# A helical minibinder against a Thermotogales rubrerythrin domain

A phenylalanine at the very end of the target chain marked one edge of this site, on a loop beside a long helical surface. The target was a rubrerythrin diiron-binding domain-containing protein from Thermotogales, and the binder was an 81-residue miniprotein that met it with two helices. All structures and binding outcomes here were computed, not measured.

Target: MEKVIGILRFALMREIEGREFYKEKAKKVSSKEIKALLEGLAYMEEDHVKFIENLMKKVENNVEVTLDDAQQAIVRTDFFEGREKSEMVNGSLDQMANDLAILRMAYLIEEDFEKFYKESAEKVPDPEMKKILNLLGTWENSHKKALEEAYEEAKRNYWSQQGFEPLF

Starting binder: MKKKKKEELIEELKEEYKELKKKAWKQFKKDREEAYEEYEKNGPEAGMKLYKKKIKKNLDILGELQLEAPRKIQKILFADN

The two are predicted to dock like this:
Amino acid sequence: MEKVIGILRFALMREIEGREFYKEKAKKVSSKEIKALLEGLAYMEEDHVKFIENLMKKVENNVEVTLDDAQQAIVRTDFFEGREKSEMVNGSLDQMANDLAILRMAYLIEEDFEKFYKESAEKVPDPEMKKILNLLGTWENSHKKALEEAYEEAKRNYWSQQGFEPLF
Amino acid sequence: MKKKKKEELIEELKEEYKELKKKAWKQFKKDREEAYEEYEKNGPEAGMKLYKKKIKKNLDILGELQLEAPRKIQKILFADN
């Protein structure tokens, strides 16, 4: 009980920090596509915050938690497929290199989130809470994959407009 | 600059930045473990305070390395010789 609340409280604070990181960096990227990705991630992290707050209330009130509590968030993970797509608007080479750095930093944050949730699931005895924590880890894995795809595309664009295959 | 010389410089830079990123990543993981230990010992607020302090610095270092490496390689590729 107390271990679960501690995990959820730490997770909540991590999700808030991640949301703020995405909101801040979205203002600093040059690509409209990358900006939209980061803004979407900030929006999804806000949904995670609300979900975790509700979980904490249920645990604190000895209300049973189930995977159904998380079902809506899974559906929202597919939210980006219907998002507006626009042609990539590239800045200068320096601006594009900055976009690469931001995407890499974001990737590392999501990898850390995924690891935290999956390791936390190992520490809780309740089977339903374990499933919920693993599901949260799966959600962060999907964010990580989206960021890796965006990074690889941005890397190809940076080098190909100079006539090269990616060199770093 | 000759093509072979450029290739040698680029490979040296790639190895240098690979090692720098590896060291920074290792420190990131160590600092993360410290923050998790602080959280378990003194609670989520204490853990998060330490996490923000140490991880922000480590992310900035990793971001700077990722920013600088392609820029330096680009400069070697287009160096006039």

Every replacement was made in the binder, and each candidate was built on the running best and compared with it.

## P44R/L62I

P44R/L62I came out behind in the prediction. Early in the binder's second helix, P44 had nestled against target G6, R9, F10 and M13. Arginine lay against target L12 instead, and the pose shifted, perhaps because a long cation suited that snug spot beside R9 poorly. Binder I62 still met target L108.

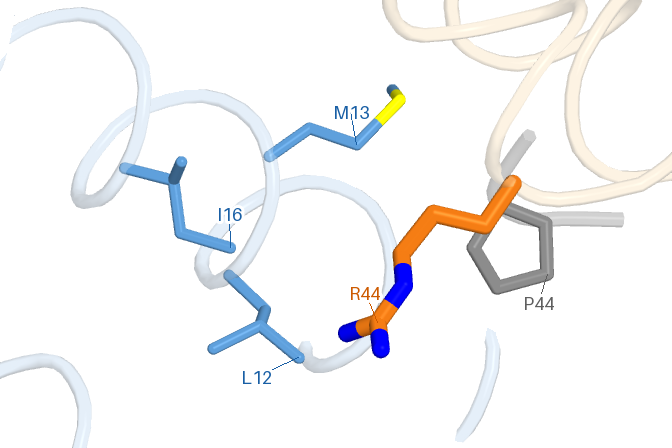
P44R near target L12, M13 and I16, with the old binder laid onto the new pose (old side chain gray, new orange, target residues blue). Only one of the repeated predictions is pictured each time, with dashes for its possible hydrogen bonds; a bond that most other predictions lack is treated as absent in the text.

## P44V/R71P

With P44V/R71P, predicted binding was far worse. Valine kept most of proline's contacts but lost target G6. Binder R71 gave up its salt bridge to target D94, and a proline within the second helix may also have strained the backbone.

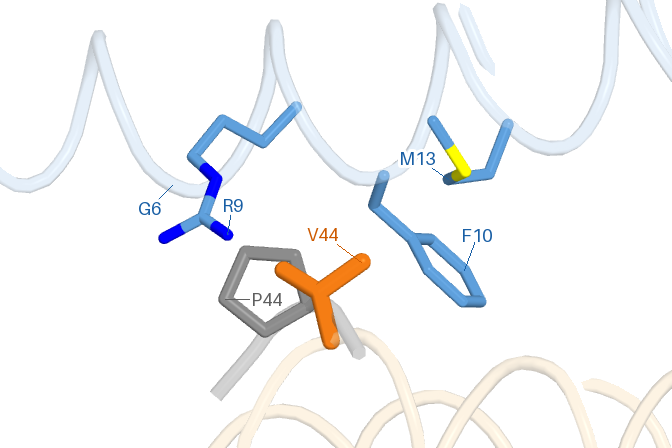
P44V with target G6, R9, F10 and M13.

## W25H/Y39W/R71T

W25H/Y39W/R71T was predicted to bind worse. In the first helix, histidine hydrogen-bonded to target E111 but left L108 behind, while the bulkier tryptophan at 39 moved from target G6, I7 and F10 to R9 and M13. Threonine did not replace the bridge to target D94. Any of these could have mattered.

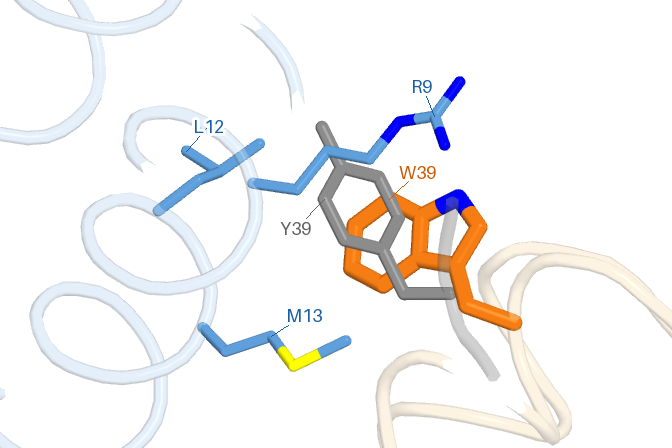
Y39W with target R9, L12 and M13, the old binder laid onto the new pose.

## R32L/E40R/E45Q

R32L/E40R/E45Q fell far behind in the prediction, with no reliable placement on the target. The original side chains had formed salt bridges to target D112, K123 and R9, respectively. Removing or reversing those charges together probably spoiled the electrostatic match.

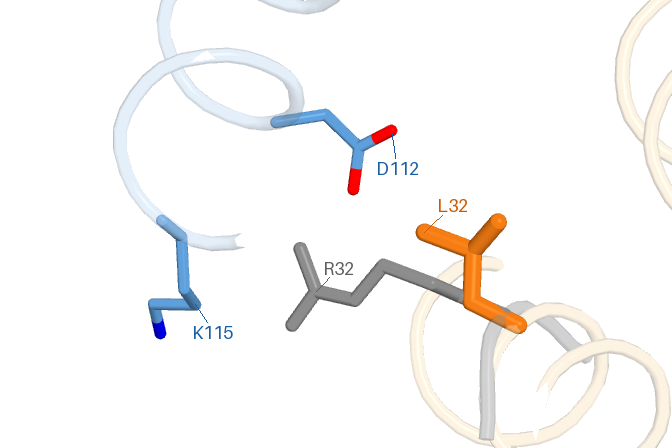
R32L near target D112 and K115, the variant laid onto the earlier design's pose.

## K52L/Q66M/R71E

Predicted binding was far worse for K52L/Q66M/R71E, and its position on the target was uncertain. In the binder's second helix, K52 had paired with target E17, Q66 had hydrogen-bonded to Y151, and R71 had paired with D94. The replacements were poorly suited to those partners, particularly an acid facing an acid.

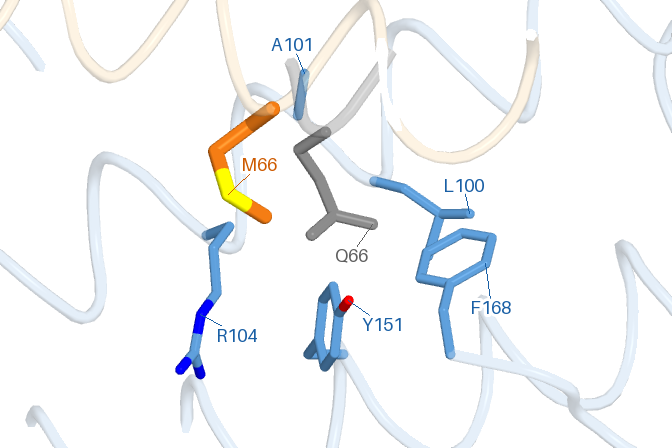
Q66M with target L100, A101, R104, Y151 and F168.

## Y51L/Q66Y/L67M

Y51L/Q66Y/L67M came out far behind in the prediction. Leucine at 51 stayed against target R14 but could not hydrogen-bond to D112, and tyrosine at 66 reached target R104 while losing Y151. Methionine kept leucine's contacts with target A97 and N98, so the lost hydrogen bonds were the more visible suspects.

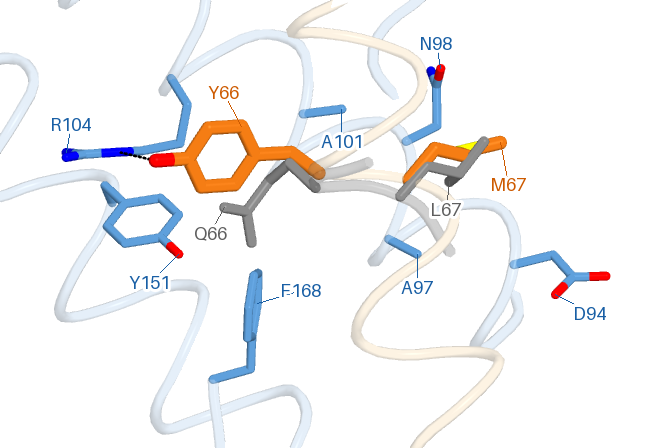
Q66Y and L67M with target A97, N98, A101, R104 and Y151.

## E45Q/L59F/Q74E

E45Q/L59F/Q74E was predicted to bind far worse and had no dependable pose. Glutamine removed the charge facing target R9, and phenylalanine may have crowded the patch of target M105, L108 and I109 that leucine had covered. Binder Q74 had only grazed the target.

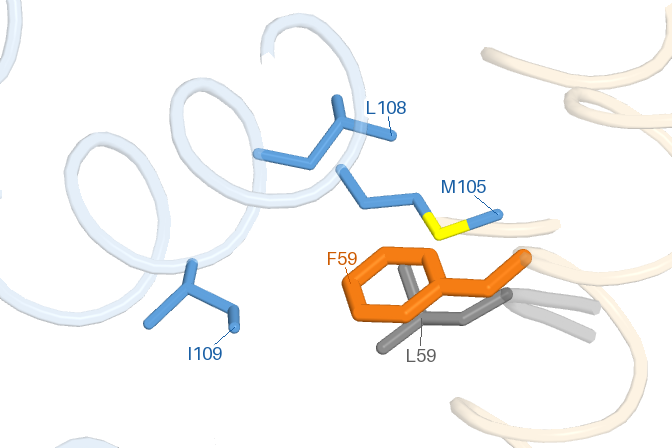
L59F with target M105, L108 and I109.

## Y51D/I73V

The prediction put Y51D/I73V far behind. Aspartate only brushed target F10 and R14, whereas tyrosine had rested on R14 and bonded to D112. Valine still met target W159, L167 and F168. The likelier cause was exchanging a ring for a short acid near the target's acidic D112.

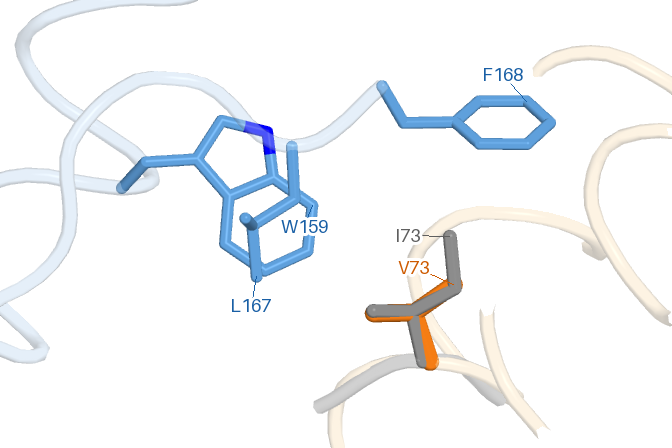
I73V with target W159, L167 and F168.

## Y39F/Q66E/F78Y

Y39F/Q66E/F78Y came out ahead in the prediction and became the running best. Phenylalanine stayed against target G6, I7 and F10, giving up tyrosine's hydrogen bond to the I7 backbone. Glutamate kept the bond to target Y151 and added a salt bridge to R104. Near the binder's end, tyrosine traded contact with target F164 for a hydrogen bond to Q162. The new polar pairings plausibly helped, though none was tested alone.

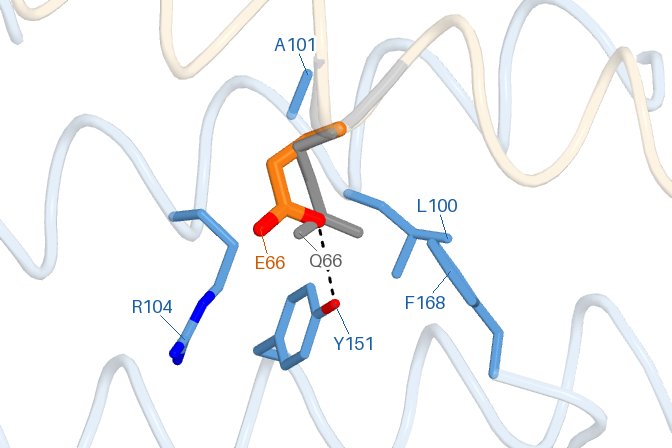
Q66E with target L100, A101, R104, Y151 and F168.

## F39L/P70L/Y78F

F39L/P70L/Y78F was predicted to bind worse. Leucine at 39 held target F10 but lost G6 and I7, and phenylalanine at 78 could not bond to Q162. Leucine at 70 gained target A97 and L100, but binder E66 lost its bridge to target R104. The losses apparently outweighed the added hydrophobic contact.

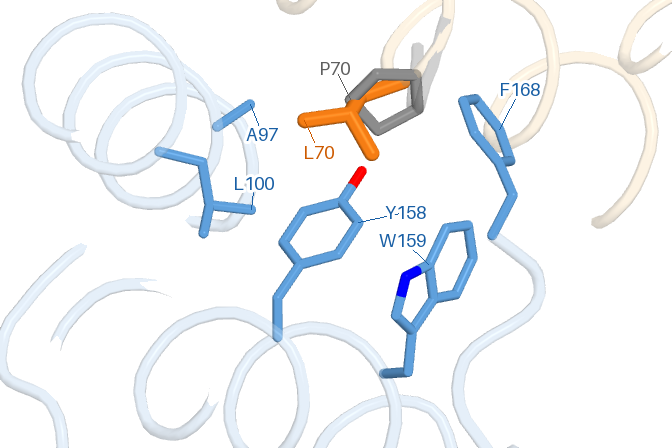
P70L with target A97, L100, Y158, W159 and F168.

## E45D/M48F/L62G

E45D/M48F/L62G landed far behind in the prediction. Aspartate still paired with target R9, and phenylalanine had the same neighbours as methionine: target F10, M13, R14 and E17. Glycine lost target L108 and may have loosened the second helix, although a poorly fitting ring at 48 could not be excluded.

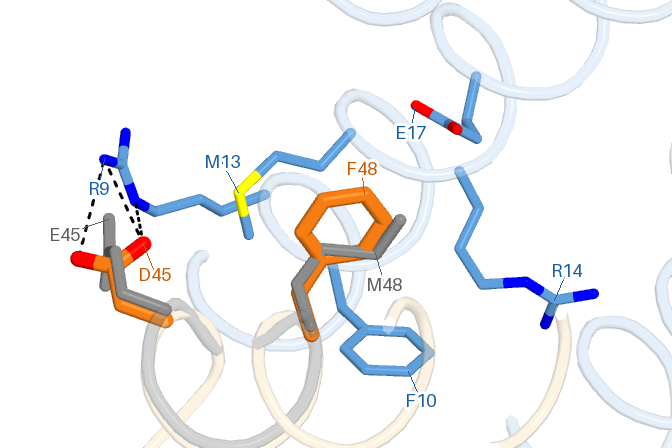
M48F and E45D with target R9, F10, M13, R14 and E17.

## L59I/L77I

L59I/L77I left predicted binding about the same and was not kept. Isoleucine at 59 retained target M105 and L108 without I109, and at 77 it retained F164 without L167. Both swaps preserved size and hydrophobicity, which may explain the tolerance.

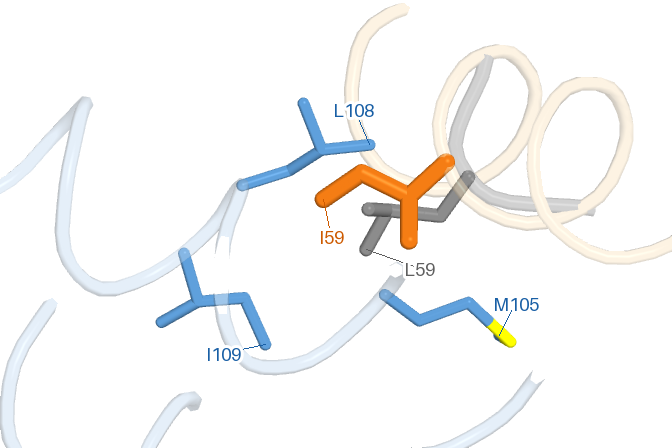
L59I with target M105, L108 and I109.

## L59I/I73A

L59I/I73A was predicted to bind better, and both replacements entered the running best. Binder I59 behaved as before. Alanine kept target W159 and F168 but released L167, while binder I10 and L13 gained contact with target L167 and F168, respectively. A smaller residue may have let the target's tail settle against the first helix. The previous candidate pointed toward I73A as the cause, though it had also differed at 77.

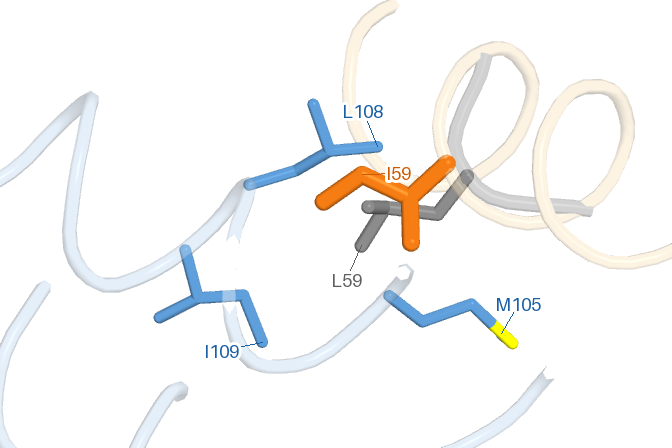
L59I with target M105, L108 and I109.

## Y51F/P70L

Y51F/P70L finished level in the prediction, leaving the running best unchanged. Phenylalanine stayed on target R14 but lost D112. Leucine extended proline's contact with target Y158 and W159 to A97, L100 and F168, while losing a backbone hydrogen bond to Y158. Gains and losses may have cancelled.

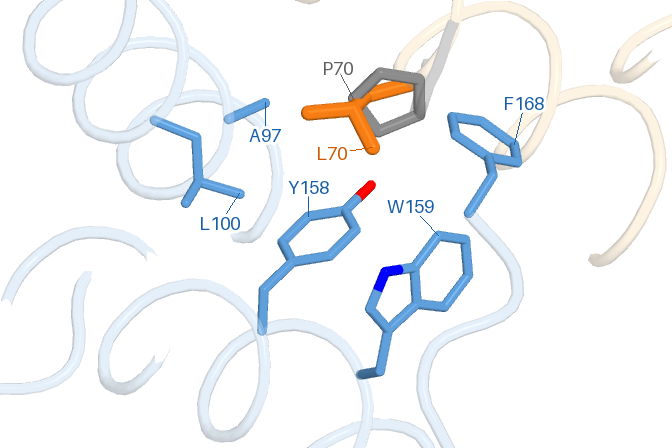
P70L with target A97, L100, Y158, W159 and F168.

## Y36L/F39H

For Y36L/F39H, predicted binding was far worse. In the first helix, Y36 had lain against target F10, R14 and F116 and hydrogen-bonded to R14 and D112; leucine kept only F116. Histidine still met target G6, I7 and F10, but was more polar than phenylalanine. Binder R32 also lost its bridge to target D112, suggesting that a whole network had weakened.

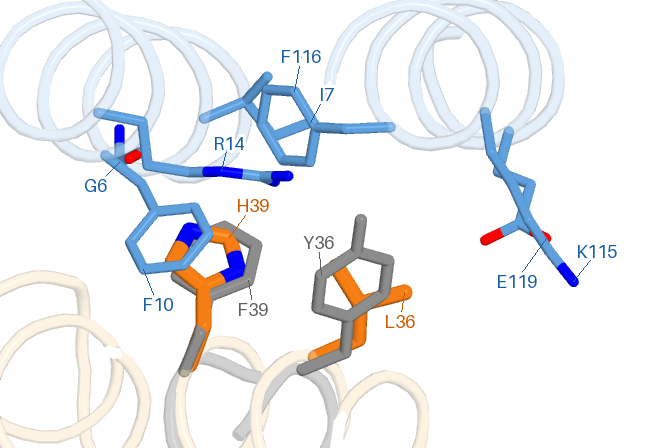
Y36L and F39H with target G6, I7, F10, R14 and F116.

## Y51F/I55V/P70L

Y51F/I55V/P70L moved ahead in the prediction and became the running best. Phenylalanine lay against target R14 and D112 without tyrosine's hydrogen bond. Leucine made its broader hydrophobic contacts and retained the backbone bond to target Y158, while binder Q74 and Y78 gained target L93.

Only I55V separated this candidate from Y51F/P70L, so it made the difference in this setting. Neither isoleucine nor valine at 55 touched the target consistently, so the effect was presumably indirect, perhaps through the binder's own packing.

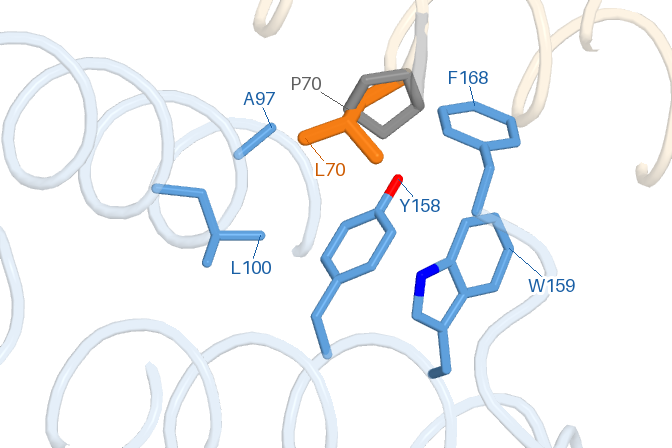
P70L with target A97, L100, Y158, W159 and F168.

## K14G/F39L/E66K

K14G/F39L/E66K was predicted to bind about as well as the running best and was not adopted. Glycine nearly lost target F168, and leucine exchanged target G6 and I7 for F116 while holding F10. Lysine at 66 gave up the bridge to target R104 but bonded to Y151 and the F168 backbone, which may have compensated for the reversed charge.

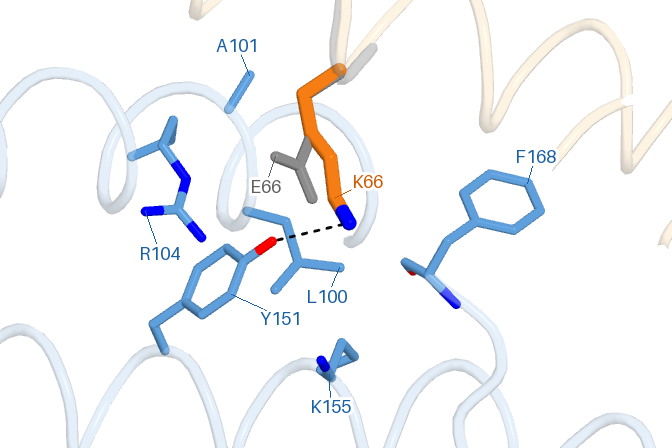
E66K with target A101, R104, Y151, K155 and F168.

## The final design

The overall best carried Y39F/Y51F/I55V/L59I/Q66E/P70L/I73A/F78Y. It was predicted to bind far better than the start, with a confidently modelled interface.

Final binder: MKKKKKEELIEELKEEYKELKKKAWKQFKKDREEAYEEFEKNGPEAGMKLFKKKVKKNIDILGELELEALRKAQKILYADN

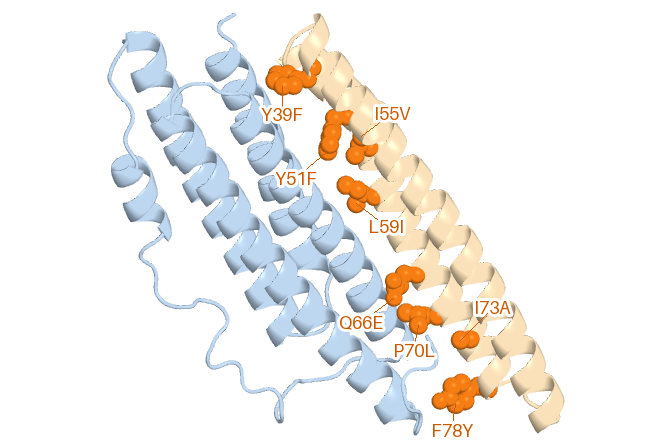
The final complex, with the target pale blue, the binder pale orange and side chains that differ from the start as orange spheres.

## What this target wants

Around target F10, the predictions favored binder tyrosine at 36, phenylalanine at 39, compact proline at 44 and methionine at 48, with an aromatic ring at 51 against target R14. Target M105 and L108 were covered by aliphatic residues at 59 and 62, with binder W25 also on L108. Toward the target's tail, the favored combination put leucine at 70, alanine at 73 and tyrosine at 78, with valine at 55 helping from outside the interface.

The predictions also favored complementary charges: binder R32 opposite target E111 and D112, E40 opposite K123, E45 opposite R9, and R71 opposite D94. Binder position 66 bonded to target Y151 as glutamine, glutamate or lysine, so that hydrogen bond seemed more important than a particular charge.

They disfavored stripping several salt bridges at once, putting proline or glycine within the second helix, and removing the ring at 36 or 51. Each of those changes came with others, so these cautions rest on combinations.